Binder substitutions against a Xanthomonadaceae cytochrome c domain protein

A phenylalanine on a short strand stood at the center of the site on the target, a cytochrome c domain-containing protein from Xanthomonadaceae. The starting design, an 88-residue minibinder, laid its seventh strand alongside that strand. All structures here were predicted, and every change in binding came from a computer model's assessment of them, not from measurement.

Target sequence: MSRPIRTLNYSIFLLALLALAGCQSESGKPAAAVAAAAVATSHSDLLARGEYLIRTTGCNDCHTVGYAESQGTLPKDQWLKGSPLGYNGPWGTTYAPNLRLRLHEMTEVQWLEFSANLRTRPIMPDFAVRAMTEEDRRAIFRFVQSLGPAGEQAPAYLPPGQTPPAPYFGLILPPPPTEASPPEKAVASAPGP

Starting binder: GDPRIRIDLDEDGRREREDFYKDDQRVEADPDYRVVYEYDGGFHRIRKYNRRDNRLIFARSFPDRLFPFRRFTLIISDDGTVRVRPRR

Folding the sequences together gives this model.
Amino acid sequence: MSRPIRTLNYSIFLLALLALAGCQSESGKPAAAVAAAAVATSHSDLLARGEYLIRTTGCNDCHTVGYAESQGTLPKDQWLKGSPLGYNGPWGTTYAPNLRLRLHEMTEVQWLEFSANLRTRPIMPDFAVRAMTEEDRRAIFRFVQSLGPAGEQAPAYLPPGQTPPAPYFGLILPPPPTEASPPEKAVASAPGP
Amino acid sequence: GDPRIRIDLDEDGRREREDFYKDDQRVEADPDYRVVYEYDGGFHRIRKYNRRDNRLIFARSFPDRLFPFRRFTLIISDDGTVRVRPRR
């Protein structure tokens, strides 16, 4: 039986000694009232939580055109429509998809399974999505659904060896660790137009 | 157009070297633009400003968990393409 570290541990411990288990200081609170409070906060709390997660975990940095340039001030109706800015590296070129279209095409159950097992090419930090609780992944889904579908599909993945349309973001990996690193005197070759 | 800019950054995000190129020739410093690198909230951020009015021209960011290095060469092209090379 785990208690939240930030809860009143001594109060819960004392209630266990009295054989009355509760998270409240009063053991007389009816079970129906506690259940009703939980139900009353579930959907609106998930929408607020989803928005908070989108604002704070970097989703808009890549999935919303102009978000970084505006320093995070774009209105919500412009959020998460994907981006034509390619991220180019040894994996080829990836584009942040239009989440408003992609998530609109899913049920919540499908999203929860998909996001729990997310595996993507760089640079999407799929491990961070997998590390979210199911409730946080649900909150993201509910919030993105509340925005509704908008915009168009992002460009498709380009395999290695294809130069993406400019502008793009290019990452150049360092040489393997078993070789001496060359002096950093030459810039990487500019990609073709 | 804008010159191509190469910036070598140290681990504190300070410039070790900055070069400007037009037509593959090194040119004098470009007085019209300023490029800033910052590390903020687990992201590496590159911003280009108009030097005269401090207007933000563009920003680029990437998460630090893909690159454990804090030293970078930035290559900024006139078409808005940014290439990043981590350094040891």
């Amino acid at each position: 039986m785990s208690r939240p570290i930030r809860t009143l541990n001594y109060s819960i411990f004392l209630l266990a000694l009295l054989a009355l288990a509760g998270c409240q200081s009063e053991s007389g609170k009816p079970a129906a009232a506690v259940a009703a409070a939980a139900v009353a906060t579930s959907h609106s709390d998930l929408l607020a939580r989803g928005e908070y997660l989108i604002r704070t975990t970097g989703c808009n940095d890549c999935h919303t055109v102009g978000y970084a340039e505006s320093q995070g001030t774009l209105p919500k109706d412009q959020w998460l429509k994907g981006s034509p800015l390619g991220y180019n590296g040894p994996w080829g070129t990836t584009y942040a998809p239009n989440l408003r279209l992609r998530l609109h095409e899913m049920t919540e159950v499908q999203w929860l399974e998909f996001s729990a097992n997310l595996r993507t090419r760089p640079i999407m930090p799929d491990f961070a999505v997998r590390a979210m609780t199911e409730e946080d992944r649900r909150a993201i889904f509910r919030f993105v659904q509340s925005l509704g579908p908008a915009g168009e599909q992002a460009p498709a993945y380009l395999p290695p060896g294809q130069t993406p349309p400019a502008p793009y973001f290019g990452l150049i990996l360092p040489p393997p660790p078993t070789e001496a690193s060359p002096p950093e005197k030459a810039v990487a070759s500019a990609p073709g137009p | 157009g804008d010159p191509r800019i190469r910036i070598d950054l140290d681990e504190d995000g300070r410039r070790e070297r900055e070069d400007f190129y037009k037509d593959d020739q090194r040119v004098e410093a470009d007085p019209d633009y300023r490029v800033v690198y910052e590390y903020d909230g687990g992201f590496h951020r590159i911003r280009k400003y108009n030097r005269r009015d401090n207007r933000l021209i563009f920003a680029r960011s990437f998460p630090d968990r893909l690159f454990p290095f804090r030293r970078f060469t930035l290559i900024i092209s006139d078409d808005g393409t940014v290439r990043v090379r981590p350094r040891r």

Binder Val82 and Val84 flanked target Phe169 and formed backbone hydrogen bonds along the target's Tyr168 to Ile172. Nearby, binder Leu66 met target Ile123 in a loop, while binder Arg45 and Arg60 formed salt bridges with the target's helical Asp61 and Glu69, respectively. Each mutant was built on, and compared with, the best design so far, called the reference.

1. I57L was computed to be neutral, and the reference stood. Binder Ile57, on strand 5, had only grazed target Glu69, and leucine made no lasting contact. Binder Phe43 also lost touch with target Gly58. Exchanging similar hydrophobic side chains at the fringe of the interface apparently mattered little.

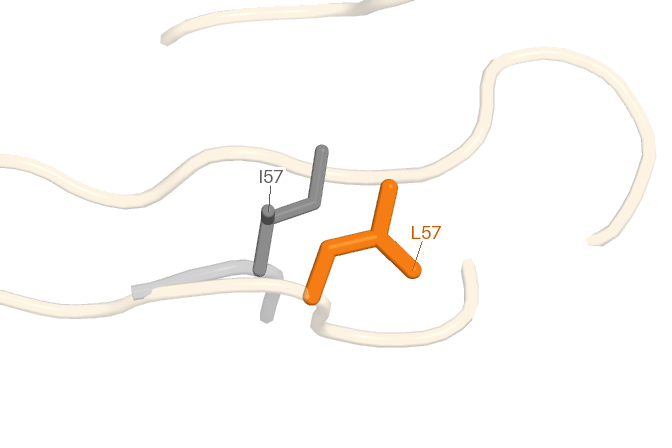
I57L, with the old binder laid onto the new pose, the old side chain gray and the new one orange; target residues, blue in these close-ups, are too distant to appear. In every panel, a dashed line is a polar contact in that particular model; only those that persist from model to model count as bonds in the text.

2. R60Y underperformed in silico and was dropped. On binder strand 5, Arg60 had rested against target Leu85 and Phe169 while forming a salt bridge with Glu69. Tyrosine kept the hydrophobic contacts but lost the bridge, and binder Phe43 left target Gly58. A rigid, neutral ring may have been a poor replacement for a flexible cation between nonpolar and acidic neighbors.

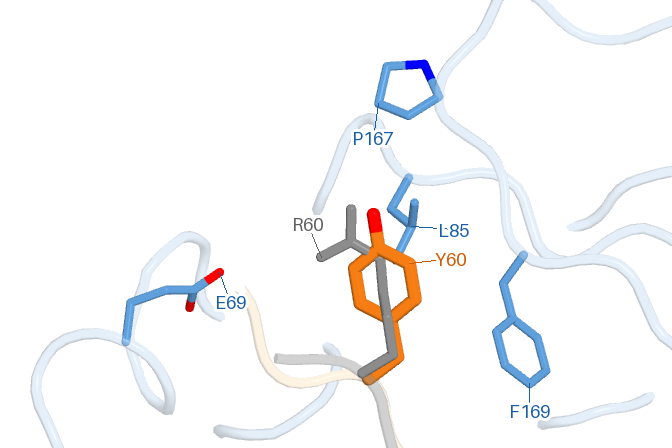
R60Y with target Glu69, Leu85, Pro167 and Phe169.

3. L56Y/R83Q had no clear predicted effect and was not kept. In a binder loop, Tyr56 preserved leucine's contact with target Glu69 and added a hydrogen bond to Gln71. On strand 7, Gln83 only brushed target Gly170 and Ile172, against which arginine had lain. Gains and losses may have canceled. Binder Arg60 also lost its salt bridge, suggesting that the bridge alone did not explain mutant 2.

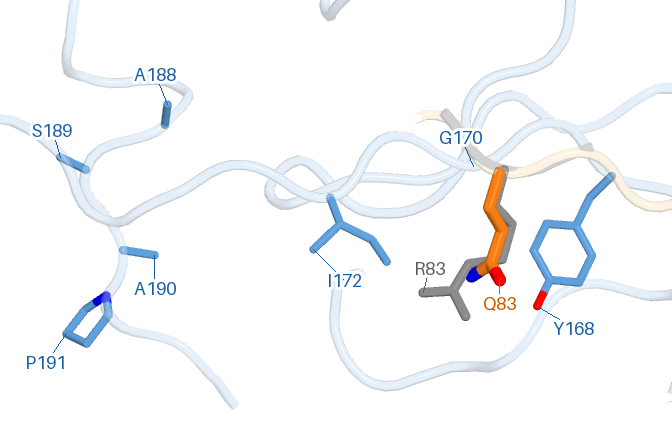
R83Q with target Tyr168, Gly170 and Ile172.

4. V84N was expected to hurt badly and was discarded. Binder Val84, on strand 7, had leaned against target Phe169 while its backbone paired with Gly170 and Ile172. With asparagine, the binder could not be placed reliably. Valine favors strands and suits an aromatic neighbor, whereas asparagine is polar and a poor strand former, so both packing and pairing probably suffered.

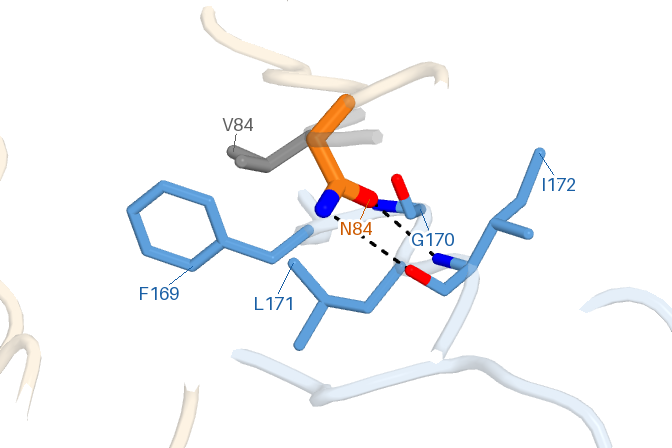
V84N beside the target strand from Phe169 to Ile172.

5. T73R/T81S performed about as well as the reference in silico and did not replace it. Binder position 73, on strand 6, had no stable target contact with either side chain. On strand 7, Ser81 retained threonine's contact with target Tyr168 and its hydrogen bond to that residue's backbone, suggesting that the methyl group was dispensable. Elsewhere, binder Leu66 reached target Pro122, and binder Phe43 left target Gly58.

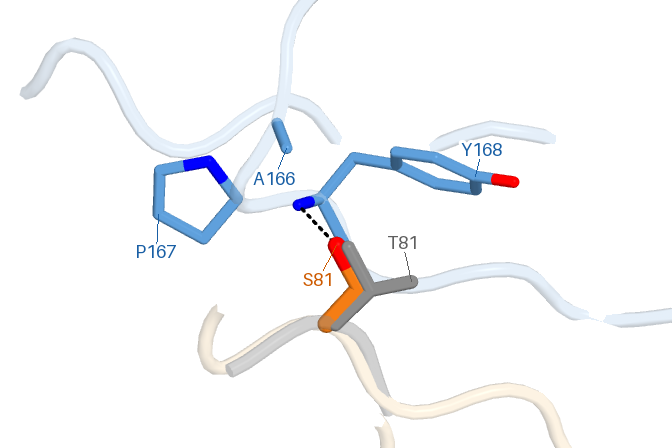
T81S with target Ala166, Pro167 and Tyr168.

6. P31D/L66M was computed to be favorable and became the reference. In a binder loop, Leu66 had touched target Ile123, and the longer, more flexible methionine also reached Pro122 and Phe127. Binder Ala59 gained a backbone hydrogen bond to target Glu69. Loop position 31 stayed clear of the target, so fuller coverage of the hydrophobic patch was the likelier cause, although neither substitution was tested alone.

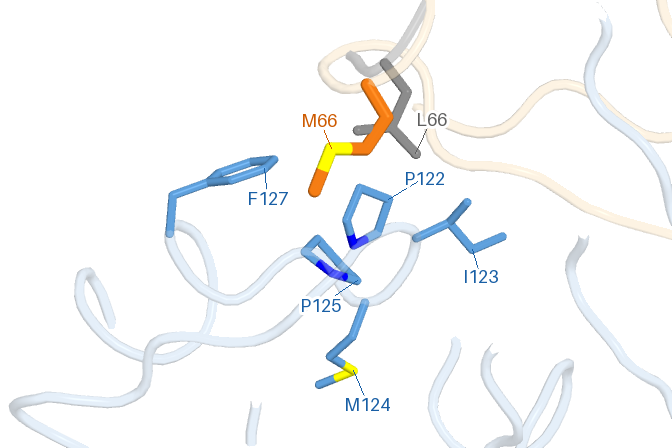
L66M against target Pro122, Ile123, Met124, Pro125 and Phe127.

7. For P63L/V82H the predicted effect was strongly negative, and neither substitution was retained. Binder Pro63, on strand 5, had sat against target Ile123 and Pro125, while binder Val82 had touched target Phe169 and paired with the backbone of Tyr168 and Gly170. The mutant yielded no trustworthy binding arrangement. A bulkier, polar histidine could have disturbed the pairing, or losing proline could have loosened the approach to the target loop.

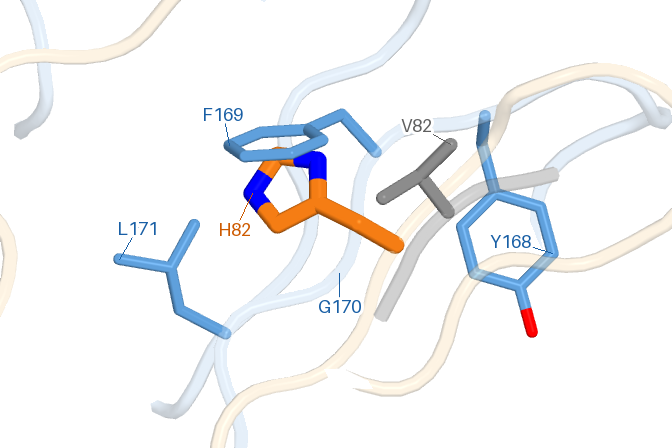
V82H, laid onto the earlier design's pose, with target Tyr168 through Leu171.

8. F43W/V84I was expected to hurt, so the reference remained. On binder strand 4, tryptophan traded phenylalanine's contact with target Gly58 for Asp61 and Ala68. Binder Ile84 kept the strand pairing and touched target Leu171 as well as Phe169. Binder Arg83 gained target Tyr168, but binder Arg60 lost its salt bridge. Either larger side chain may have shifted the fit unhelpfully, despite the added contacts.

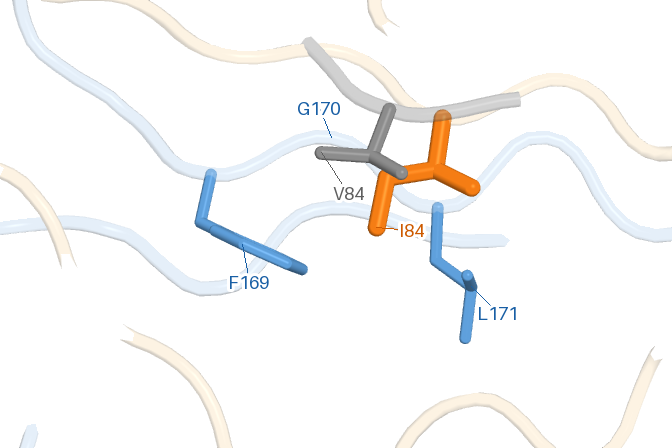
V84I, with the old binder laid onto the new pose, beside target Phe169, Gly170 and Leu171.

9. A59P/R60F underperformed by a wide margin in silico and was set aside. Binder Pro59 still touched target Ala68 but lost alanine's backbone hydrogen bond to Glu69. Binder Phe60 met target Phe169, giving up arginine's Glu69 bridge and Leu85 contact. The binder shifted, bringing its Phe58 against target Leu85. Proline has no amide hydrogen and distorts strands, but a ring at position 60 had already fared poorly, so both substitutions were suspect.

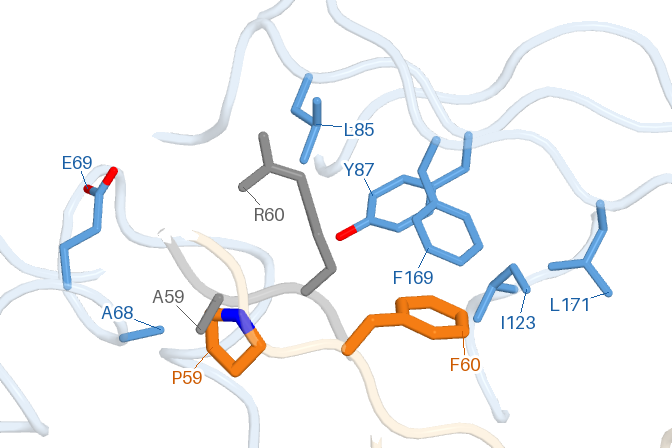
A59P/R60F with target Ala68, Glu69, Leu85, Tyr87 and Phe169.

10. The predicted effect of R85E was negative, and the reference was unchanged. On binder strand 7, glutamate lay against target Ile172 just as arginine had. Binder Phe62 even gained target Leu171, and binder Phe69 gained target Pro174. The contacts did not explain why reversing this charge was unfavorable.

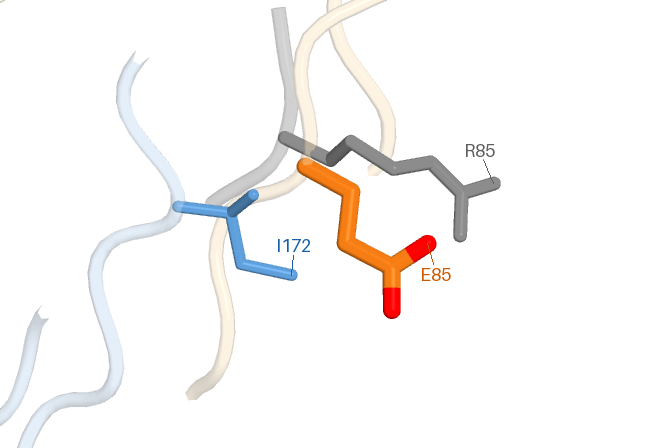
R85E next to target Ile172.

11. R85E/P86V outperformed the reference in silico and took its place. Binder Glu85 again rested on target Ile172. Binder Pro86 had touched target Leu173; valine kept that contact, reached Pro174 and formed a backbone hydrogen bond with Ile172, although binder Pro63 left target Ile123. Since R85E alone had been unfavorable, the gain pointed to P86V. Valine supplies the amide hydrogen that proline lacks, which probably let the strand pairing run farther.

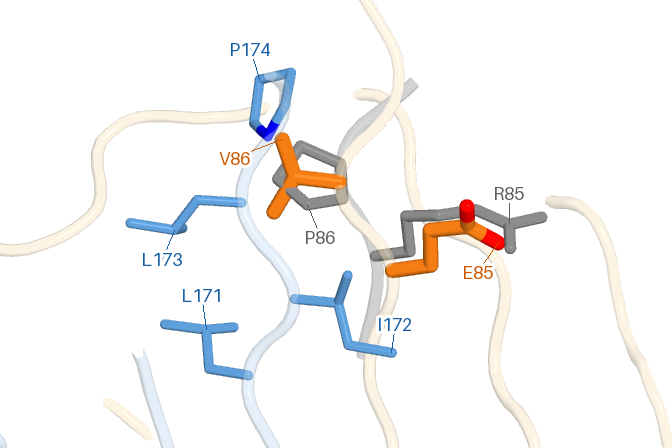
R85E/P86V along target Leu171, Ile172, Leu173 and Pro174.

12. L56K/V84W was computed to be highly unfavorable and was abandoned. Binder Lys56 only skimmed target Glu69 and Gln71, where leucine had sat against Glu69, and the opposite charges produced no salt bridge. Binder Trp84 retained the backbone pairing and the contacts with target Phe169 and Leu171. The contacts did little to explain so large a loss, though the bulky indole may have strained a space suited to valine.

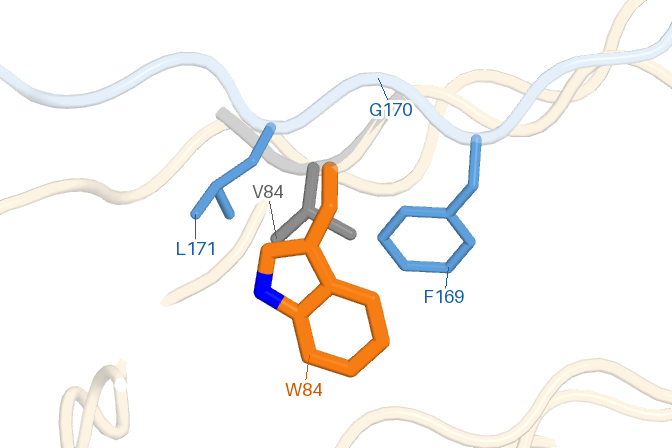
V84W with target Phe169, Gly170 and Leu171.

13. D79F/G80W was expected to hurt severely and went no further. Binder Asp79, in the loop before strand 7, had touched target Ala166, while binder Gly80 had lightly met target Pro167 and Tyr168. The aromatic mutant could not be positioned with confidence. Aspartate and glycine both suit tight turns, so large rings may have disrupted the entry into the pairing strand.

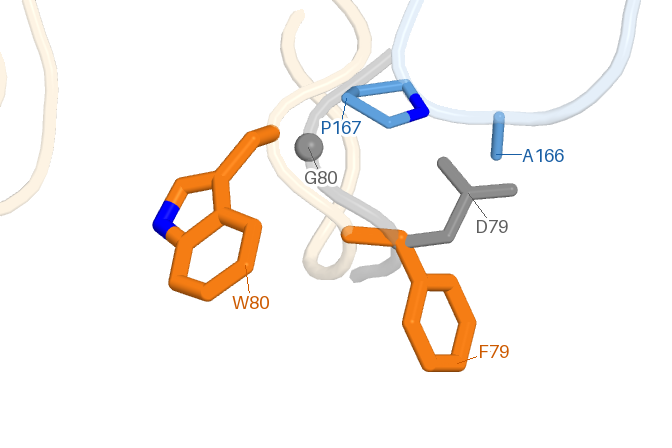
D79F/G80W near target Ala166 and Pro167.

14. R65S was expected to help and was carried forward as the reference. In the binder loop beside Met66, serine kept arginine's contact with target Phe127, and binder Pro63 regained target Ile123. Removing a long, charged side chain may have let the loop settle more comfortably on this hydrophobic patch.

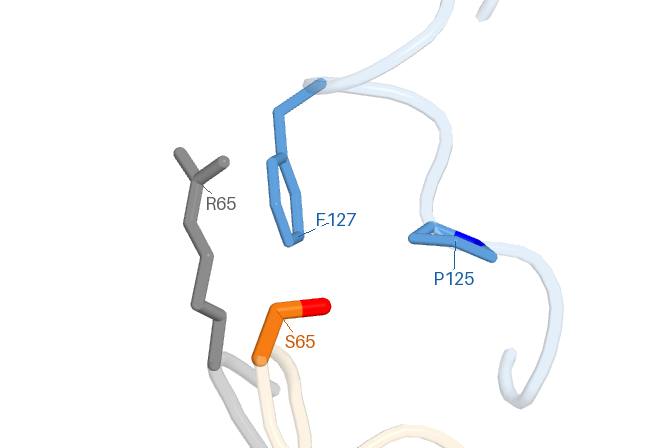
R65S with target Pro125 and Phe127.

15. R60E/R88F had a large negative predicted effect and was rejected. Binder Glu60 stayed against target Leu85 and Phe169 and added a hydrogen bond to Tyr87. At the binder's tail, Phe88 kept target Pro174 but lost arginine's Pro177 contact and hydrogen bond to the Pro175 backbone. The binder moved, and its Arg45, Ala59 and Pro63 lost their interactions with target Asp61, Glu69 and Ile123, respectively. Repulsion between binder Glu60 and target Glu69 was plausible, but the substitutions were not separated.

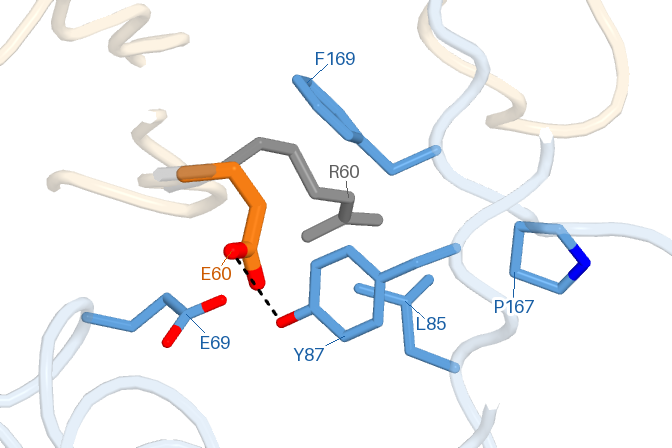
R60E with target Glu69, Leu85, Tyr87 and Phe169.

16. I46Y/A59R fell far short of the reference in silico and was not adopted. On binder strand 4, Ile46 had just reached target Phe169, whereas tyrosine held no contact. Binder Arg59 lay against target Glu69 without alanine's backbone hydrogen bond or a new salt bridge. The binder slid, breaking the bridge from its Arg45 to target Asp61, while its Phe67 replaced Arg60 against target Phe169. Added bulk at either position may have forced the move.

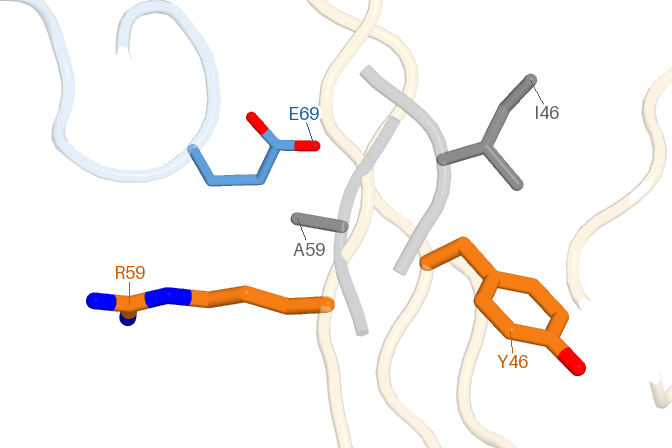
A59R/I46Y, with the old binder laid onto the new pose, near target Glu69.

17. F58L/E85D was computed to be unfavorable, leaving the reference in place. Binder position 58, on strand 5, remained marginal to target Glu69, and binder Asp85 still touched target Ile172. Binder Ala59 exchanged its backbone hydrogen bond for simple contact with target Ala68 and Glu69, while binder Arg60 and Phe62 left target Phe169 and Leu171, respectively. Aspartate's poor strand propensity or the missing ring could have loosened these neighbors.

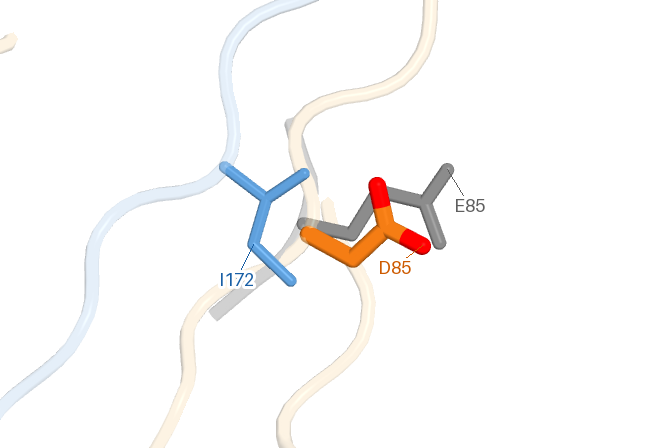
E85D next to target Ile172.

The best design was mutant 14, carrying P31D/R65S/L66M/R85E/P86V. It greatly outperformed the starting binder in silico, and its interface was predicted with confidence.

Final binder: GDPRIRIDLDEDGRREREDFYKDDQRVEADDDYRVVYEYDGGFHRIRKYNRRDNRLIFARSFPDSMFPFRRFTLIISDDGTVRVEVRR

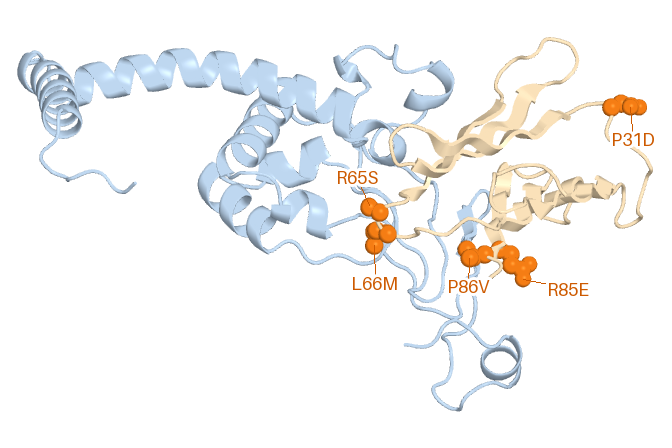
The final complex, with the target pale blue, the binder pale orange and the side chains that differ from the start as orange spheres.

Above all, the predictions favored a binder strand paired with the target from Tyr168 to Ile172. Valine suited binder positions 82 and 84, beside target Phe169, and position 86, where it extended the pairing. Binder position 81 accepted either threonine or serine for its hydrogen bond to the target backbone. Mutants with polar or larger residues at 82 or 84, or aromatics at 79 and 80, all fared worse, though only V84N was tested alone.

Against the target's patch from Pro122 to Phe127, the predictions favored a flexible hydrophobe at binder position 66 and a small residue at 65, with binder Pro63 and Phe67 adding nonpolar contact. Elsewhere the preferred binder kept Arg45 opposite target Asp61, a small Ala59 with its backbone bonded to target Glu69, and Arg88 along the target's proline-rich stretch. Arginine also remained the choice at binder position 60, against target Leu85 and Phe169, even without its salt bridge. The choices to avoid, by these predictions, were rings or an acid at 60, proline within the pairing strand, and added bulk where small residues already fitted.